# Fitting an antibody to a strand edge of mosquito acylphosphatase

This site on acylphosphatase from mosquitoes (Culicidae) poses a mixed chemical problem. A strand offers backbone hydrogen bonds, but the side chains around it range from bulky aromatics to acids and bases. A binder has to cover nonpolar surface while accommodating charges of both signs.

Target sequence: MGVQDVQDHVPVQCDFEIFGQVQGCGFTKHCRDNCIALGIKGWVKNSKQGTIMGKMQGAKADVNKMVEWLSKTGSPGCKIDKAEFTNWGTLSRFAFTDFAIRF

Starting antibody Fv: VH: QVQLQQSGAEVKKPGESLKISCKGSGYDSGSLQIGWVRQMPGKGLEWMGIIIHFLDIIRYSPSFQGQVTISADKSISTAYMQWSSLKASDTAMYYCARAEPTIRYSPGPTVTAYFDIWGQGTMVTVSS VL: DIQMTQSPSTLSASVGDRVTITCRASQSIGSDLAWYQQKPGKAPKLLIYQASTLQSGVPSRFSGSESGTEFTLTISSLQPDDFATYYCQQYRYSPLTFGQGTKLEIK

Folding the sequences together gives this model.
């Protein structure tokens, strides 16, 4: 294990909000399934404002994969107009044990 | 408890190079996300650029693009600003500050921030 | 680039006064505005972000509000410790821009 390998595995977190025609297309389910597959913890929900919002915590490389998916791809049939990622930081430990859809 | 410690004051001549530093410390330190702000004597604040090291992001204000280099060494939690050839007009106070960034894709990424913790400043004086 | 115009440039007031400093953006920035306090010879200190959210540790006499492109910083009862220069900063668009500052002098 090299020093740089340790830094690549350092857990990171951020909050996200996805804007567009993004509700009603299975976005939260696909988001959860992708996060679970990547070992990312946190939550996602449909907001009252018509956006998808949530929090994710995971390895830097895995969080970056989700940033790319959330900003560029999304679920089939969605239209992403913009994505915002805030409250960035590194973690000493996770605040969540799973990744869940919230209502 | 998070603190930013900047390197000491510098007196330089025009044409000389300079590298100043900004070292972070405190519990939960390890995120290296630093903006740089210039304040010329008796003047206001000017944003120069930002580094978010753990995201491999460096962005410059257009006013400073090509004038300075922002870098970091995460192993010692330190960000740097460097000039290759100082001018008298570079005489100013230089602050580093911890950024709270927003990354916005619409469709390409834009980085903005506000700054919640500030270093004490590094005074740079450039005179013949 | 977004211009942030502060007024007044200098404000004199007495201890106990209610003080208002304004900042106007040249176009809409939503609520992406921060306020900073800077005392002579010291680094700036964050007071408010997101137009109206008070930073932890900042006295409750400070508050922020917005209306359209106009933002206000209010000190409800001025204290001697509030002598400083105040800056607004927008963070909706790059490049990040600050207002030119408002110097608050205590009578």
């Amino acid at each position: 294990m090299g020093v740089q390998d340790v830094q690549d595995h350092v857990p990171v977190q951020c909050d996200f909000e996805i804007f567009g025609q993004v509700q009603g297309c299975g976005f939260t389910k696909h988001c959860r399934d992708n996060c679970i597959a990547l070992g990312i913890k946190g939550w996602v929900k449909n907001s009252k404002q018509g956006t998808i919002m949530g929090k994710m915590q995971g390895a830097k490389a895995d969080v970056n994969k989700m940033v790319e998916w959330l900003s560029k791809t999304g679920s089939p049939g969605c239209k992403i107009d913009k994505a915002e990622f805030t409250n960035w930081g590194t973690l000493s430990r996770f605040a969540f044990t799973d990744f869940a859809i919230r209502f | 408890q998070v603190q930013l410690q900047q390197s000491g004051a510098e007196v330089k001549k025009p044409g000389e190079s300079l590298k100043i530093s900004c070292k972070g410390s405190g519990y939960d330190s390890g995120s290296l996300q630093i903006g740089w702000v210039r304040q010329m004597p008796g003047k206001g604040l000017e944003w120069m650029g930002i580094i978010i090291h753990f995201l491999d992001i460096i962005r410059y204000s257009p006013s400073f693009q090509g004038q300075v280099t922002i870098s970091a060494d995460k192993s010692i939690s330190t960000a740097y600003m460097q000039w290759s050839s100082l001018k008298a007009s570079d005489t100013a106070m230089y602050y580093c500050a911890r950024a709270e960034p927003t990354i916005r894709y619409s469709p390409g990424p834009t980085v903005t921030a506000y700054f919640d913790i500030w270093g004490q400043g590094t005074m740079v004086t450039v005179s013949s | 680039d977004i211009q942030m115009t502060q007024s007044p440039s200098t404000l004199s007031a007495s201890v106990g006064d209610r003080v208002t400093i304004t900042c106007r953006a040249s176009q809409s920035i939503g609520s992406d505005l921060a306020w900073y306090q800077q005392k002579p010879g010291k680094a700036p200190k964050l007071l408010i972000y997101q137009a109206s959210t008070l930073q932890s540790g900042v006295p409750s006499r400070f508050s922020g509000s917005e209306s359209g492109t106009e933002f206000t910083l209010t000190i409800s009862s001025l204290q001697p410790d509030d002598f400083a220069t105040y800056y607004c900063q927008q963070y909706r668009y790059s490049p990040l821009t600050f207002g030119q500052g408002t110097k608050l002098e205590i009578k």

Every structure and binding outcome here comes from computation, not measurement. The prefixes H: and L: mark the antibody's heavy and light chains, and unprefixed residues belong to the target. Numbering is sequential along each chain.

In the starting model, CDR-H3 runs along the target from Lys82 to Trp88, CDR-H2 meets Trp88 and Lys60, and CDR-H1 rests against Thr90. Each variant is made from the running best and compared with it.

## The heavy-chain loops along the strand

Does binding get better or worse with H:His53 to Gln and H:Thr102 to Arg? The histidine in CDR-H2 grazes Lys60, and the threonine in CDR-H3 lies against Thr86.

Worse, the prediction says, so the starting design stays. H:Gln53 still grazes Lys60 and H:Arg102 still meets Thr86. These contacts do not explain the loss, and neither mutation can be blamed alone.

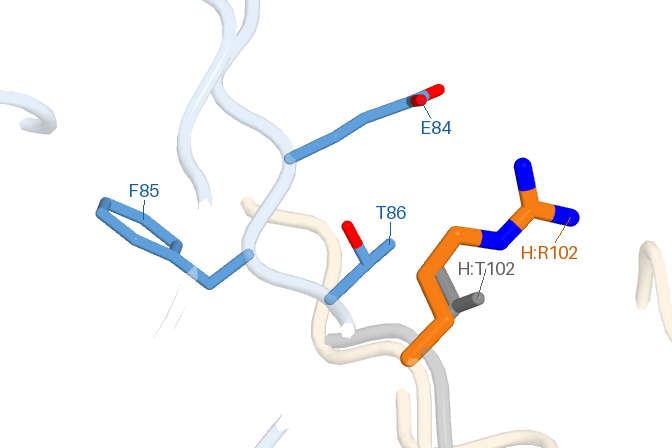
H:Thr102 to Arg beside Glu84, Phe85 and Thr86, with the old side chain gray, the new one orange and target residues blue. The close-ups each come from a single predicted structure, whose polar contacts are dashed; some don't hold up in repeat predictions, and the text doesn't count them.

How would H:Leu55 to Pro change engagement with the target? This CDR-H2 leucine leans on Trp88.

It greatly weakens predicted engagement and is dropped. Proline also touches Trp88, but its short ring probably covers the indole less well, and it may constrain the loop unfavorably.

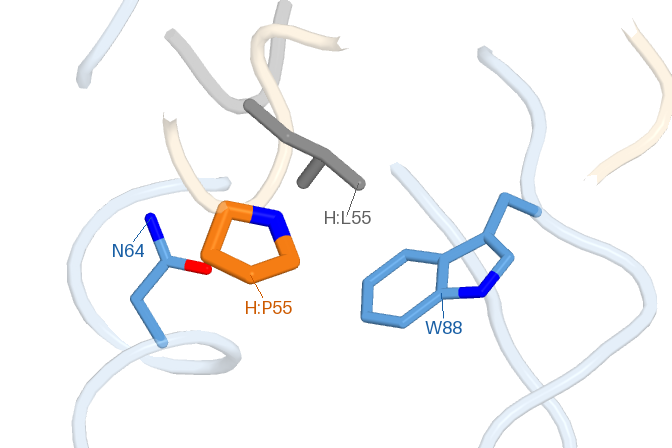
H:Leu55 to Pro, with Asn64 and Trp88.

If the binder carried H:Tyr105 to Phe, would binding get stronger? This CDR-H3 ring sits against Val67 and Ser71 of a helix and Phe85 of the strand, while its backbone hydrogen-bonds to that of Ala83.

Yes, predicted binding strengthens, and this variant becomes the running best. H:Phe105 keeps the same contacts. The tyrosine hydroxyl may have been costly to strip of water in these largely nonpolar surroundings.

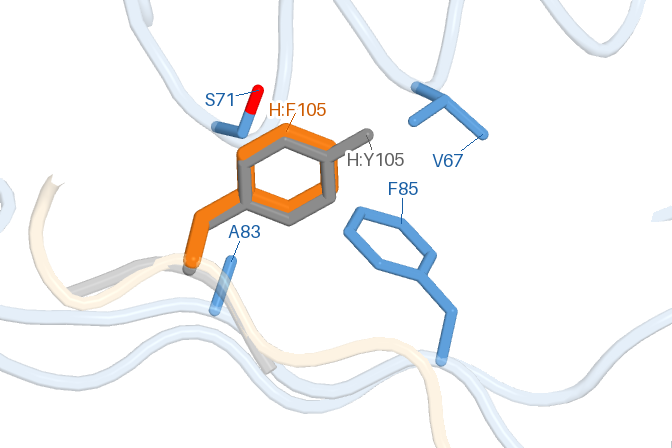
H:Tyr105 to Phe among Val67, Ser71, Ala83 and Phe85.

## Around Trp88

Would you keep or drop H:Phe54 to Ser? The CDR-H2 phenylalanine contacts Val12, Trp88, Gly89 and Thr90, and its backbone hydrogen-bonds to Lys60.

Drop it, as predicted binding suffers badly. The antibody can no longer be placed reliably on the target. Small, polar serine presumably cannot replace the broad nonpolar surface of the ring.

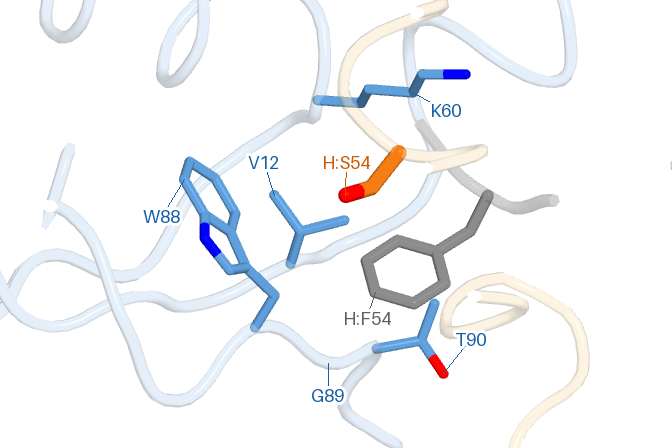
H:Phe54 to Ser, with Val12, Lys60, Trp88, Gly89 and Thr90.

Say we introduce H:Gly30 to Asn and H:Pro101 to Val: gain, loss or no real change? The CDR-H1 glycine only brushes Thr90, while the CDR-H3 proline rests on Trp88.

No real change is predicted, and neither mutation is carried forward. H:Asn30 now settles against Thr90, and H:Val101 maintains contact with Trp88. Added contact need not bring added affinity.

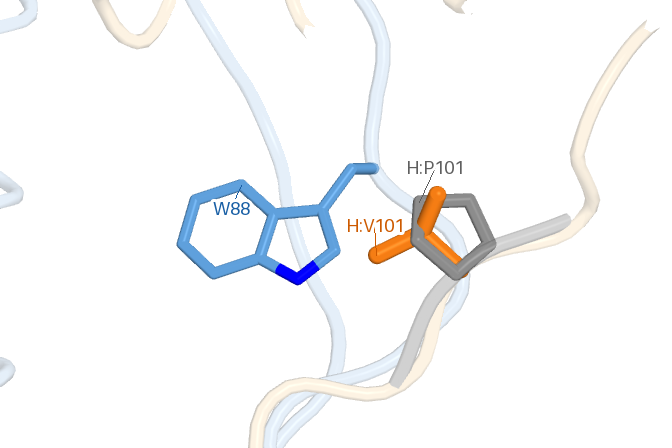
H:Pro101 to Val next to Trp88.

Does H:Ile103 to Phe make the antibody bind better? This CDR-H3 isoleucine pairs its backbone with that of Phe85 and sets its side chain against Trp88.

No, modelled binding is far worse, and the variant is discarded. No dependable binding arrangement emerges. A rigid ring may not fit where backbone pairing holds the loop so close to the target.

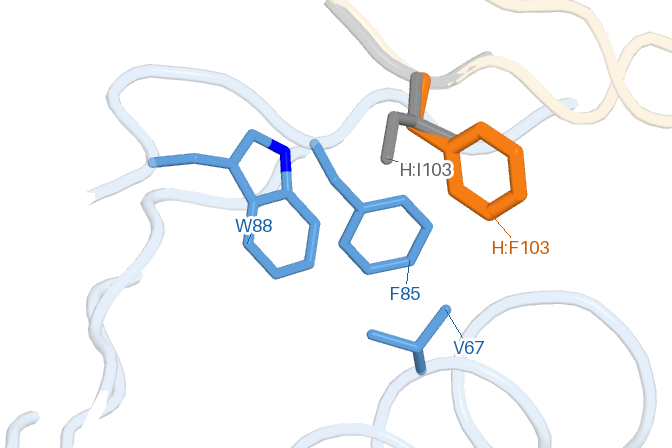
H:Ile103 to Phe, with Val67, Phe85 and Trp88.

Is binding better or worse with H:Ile103 to Val? This removes one carbon from the same isoleucine beside Phe85 and Trp88.

Much worse, by prediction, so isoleucine stays. Valine preserves both the backbone hydrogen bond and the Trp88 contact, leaving no obvious cause. Together with the phenylalanine result, this suggests a space closely matched to isoleucine.

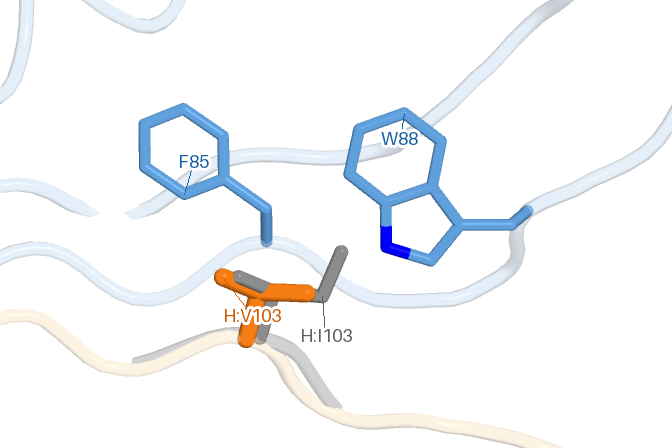
H:Ile103 to Val beside Phe85 and Trp88.

How would H:Leu55 to Phe together with H:Ile103 to Thr alter engagement? Both original side chains touch Trp88, and H:Ile103 also pairs with the Phe85 backbone.

Computed engagement weakens sharply, and the pair is dropped. The model finds no trustworthy placement for the antibody. Threonine is shaped like valine but more polar, so it could be responsible, though the larger ring at H:55 may also contribute.

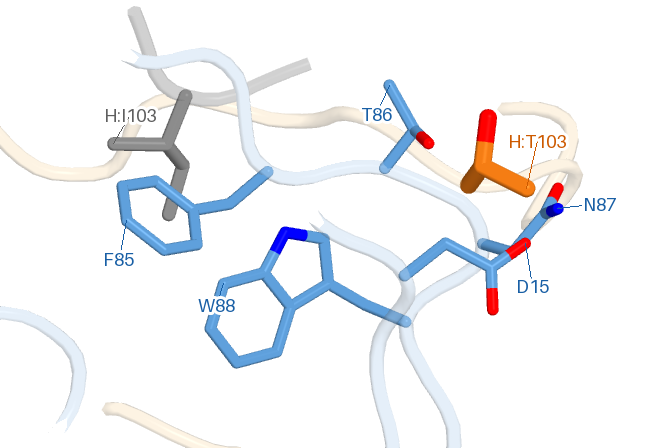
H:Ile103 to Thr, overlaid on the earlier design's pose, with Asp15, Phe85, Thr86, Asn87 and Trp88.

With H:Gln33 to Arg and H:Pro101 to Ile, would binding get stronger? The CDR-H1 glutamine lies at the fringe of Trp88, and the proline contacts it directly.

Yes, it is predicted to, and both mutations enter the running best. H:Ile101 lies against Trp88 and H:Arg33 only skims it, while the H:Phe54 backbone loses its hydrogen bond to Lys60. Isoleucine may cover the indole better than proline or valine, but its effect cannot be separated from the arginine's.

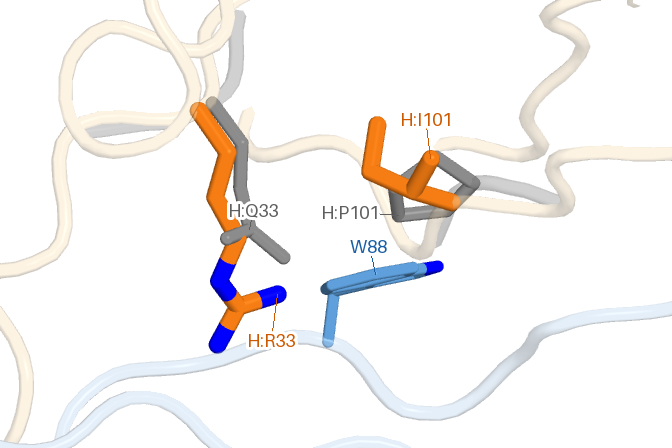
H:Pro101 to Ile and H:Gln33 to Arg around Trp88.

## The polar face of the strand

Would you keep a variant with H:Asp28 to His and H:Thr102 to Tyr? The CDR-H1 aspartate has a glancing contact with Thr90, and the threonine sits on Thr86.

Drop it, since predicted binding suffers. H:Tyr102 reaches Glu84 as well as Thr86, while H:His28 stays marginal. Both variants that enlarge H:Thr102 lose ground, perhaps because β-branched threonine suits an extended backbone, but each carries a second mutation.

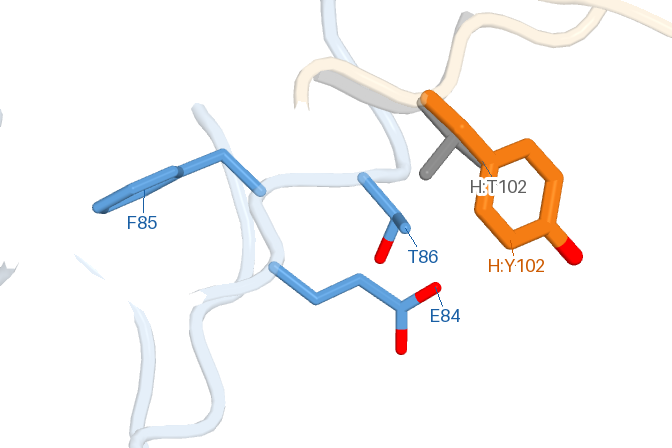
H:Thr102 to Tyr, with Glu84, Phe85 and Thr86.

Suppose we change H:Ser106 to Asp, where CDR-H3 touches Lys82. Gain, loss or no real change?

A predicted gain, which makes this the running best. H:Asp106 still lies against Lys82. No salt bridge is modelled, but a negative charge near the lysine plausibly adds electrostatic attraction.

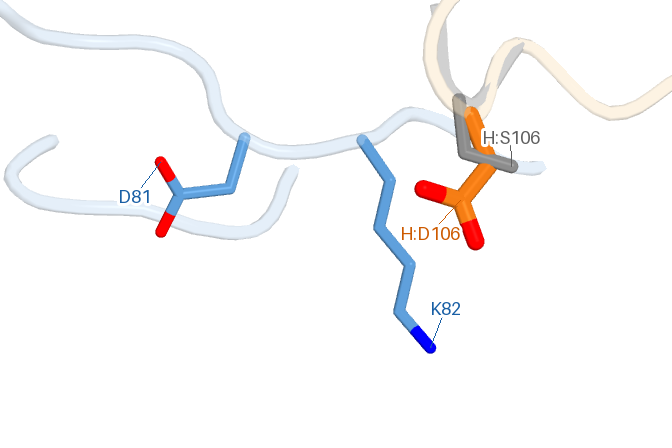
H:Ser106 to Asp beside Asp81 and Lys82.

Does H:Arg104 to Asn improve binding? This CDR-H3 arginine lies along Glu84 and forms a salt bridge with it.

No, computed binding falls steeply, so arginine stays. H:Asn104 touches Lys82 instead, Glu84 ends up near the similarly charged L:Asp32, and H:Ser31 loses its hydrogen bonding to Thr90. The arginine probably both anchors the loop and offsets repulsion between the acids.

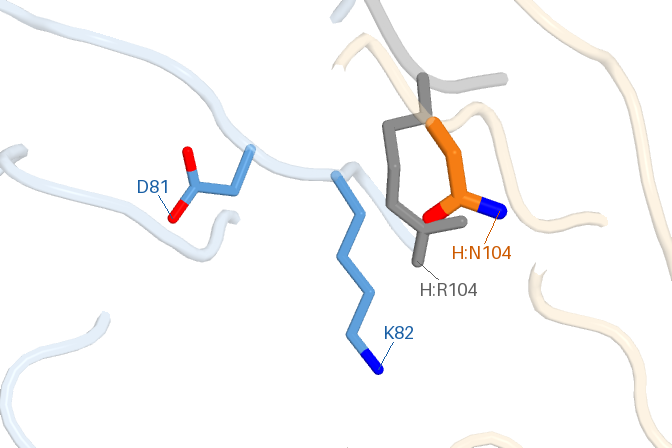
H:Arg104 to Asn near Asp81 and Lys82, with the earlier binder overlaid on the new pose.

## The CDR-H1 and CDR-H2 flank

Does binding get worse or better with H:Ser31 to Asp? This CDR-H1 serine hydrogen-bonds to the side chain and backbone of Thr90.

Most likely neither, according to the prediction, and the running best stands. H:Asp31 touches Gly89 and bonds to Thr90 through its own backbone, while H:Arg33 gains a hydrogen bond to the Trp88 backbone. The exchange appears roughly even.

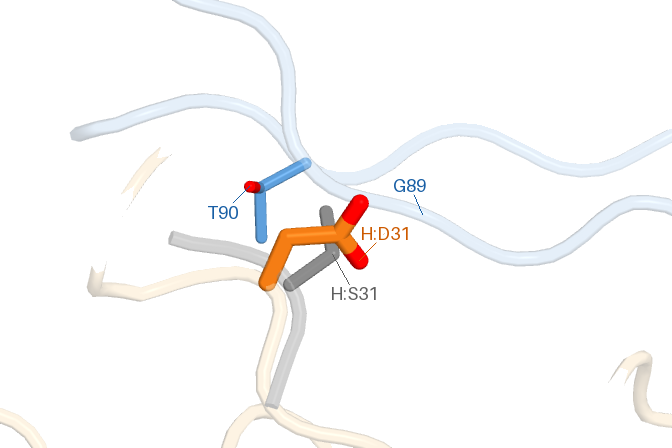
H:Ser31 to Asp beside Gly89 and Thr90.

How would engagement change if H:Ser31 to Asp came with H:Glu100 to Gln? The serine bonds to Thr90, whereas the CDR-H3 glutamate has no consistent contact with the target.

Predicted engagement is essentially unchanged, and neither mutation is kept. H:Asp31 again meets Gly89 and Thr90, now bonding to the Thr90 backbone too, and H:Arg33 again bonds to the Trp88 backbone. H:Gln100 finds no steady target partner, which may be why removing the charge matters little.

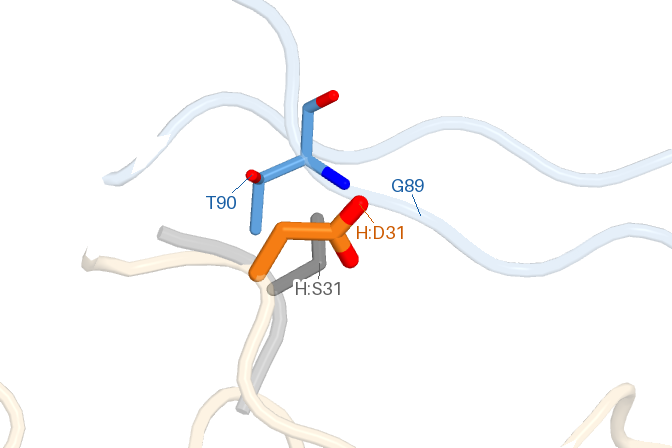
H:Ser31 to Asp in the paired variant, with Gly89 and Thr90.

If the binder carried H:Leu55 to Tyr, would it bind more strongly? The leucine's contact is still Trp88.

No, predicted binding weakens greatly, and leucine stays. H:Tyr55 touches Lys60, Asn64 and Trp88 and hydrogen-bonds to Asn64. H:Phe54 regains its backbone bond to Lys60 but leaves Gly89, and H:Ser31 loses its bond to the Thr90 side chain. The larger ring may unsettle its neighbors. Since proline also fares badly, leucine's particular shape seems to matter.

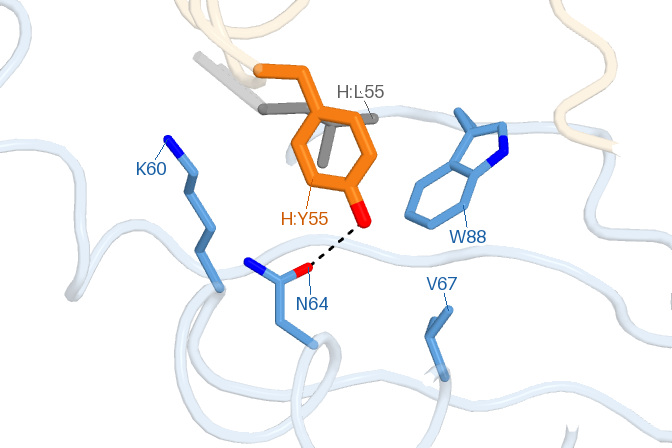
H:Leu55 to Tyr among Lys60, Asn64, Val67 and Trp88.

## What this site wants from a binder

The overall best design carries H:Gln33 to Arg, H:Pro101 to Ile, H:Tyr105 to Phe and H:Ser106 to Asp. It is predicted to bind far better than the start, with a confidently modelled interface.

Final sequence: VH: QVQLQQSGAEVKKPGESLKISCKGSGYDSGSLRIGWVRQMPGKGLEWMGIIIHFLDIIRYSPSFQGQVTISADKSISTAYMQWSSLKASDTAMYYCARAEITIRFDPGPTVTAYFDIWGQGTMVTVSS VL: DIQMTQSPSTLSASVGDRVTITCRASQSIGSDLAWYQQKPGKAPKLLIYQASTLQSGVPSRFSGSESGTEFTLTISSLQPDDFATYYCQQYRYSPLTFGQGTKLEIK

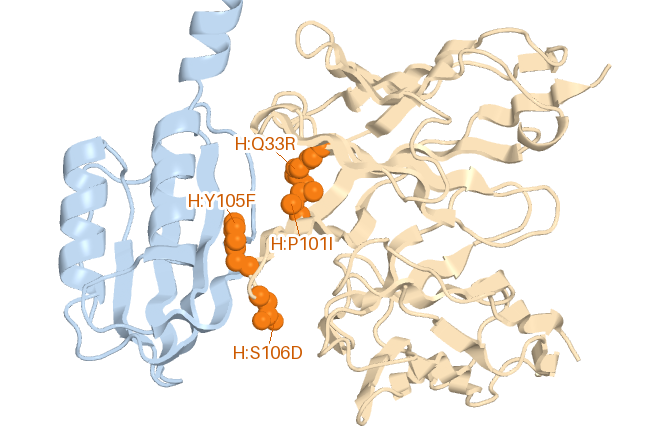
The final complex, with the target pale blue, the binder pale orange and side chains that differ from the start as orange spheres.

The predictions favor a CDR-H3 that pairs with the target backbone, H:Ile103 with Phe85 and H:Phe105 with Ala83, with the H:105 ring free of a hydroxyl. Around Trp88 they favor closely fitted nonpolar side chains: H:Phe54, H:Leu55 and H:Ile103. H:Ile101 joins that cluster, though its benefit is seen only together with H:Arg33.

On the polar face they favor complementary charges, with H:Arg104 at Glu84 and H:Asp106 at Lys82. H:Asp56 forms a salt bridge with Lys60, but no variant tests it. Near Thr90, H:31 accepts either serine or aspartate.

The predictions argue against a small polar residue at H:54, proline or tyrosine at H:55, a larger or smaller side chain at H:103 and loss of the arginine at H:104. More tentatively, they disfavor bulk at H:102. In these models, matching shape and charge counts for more than reaching additional target residues.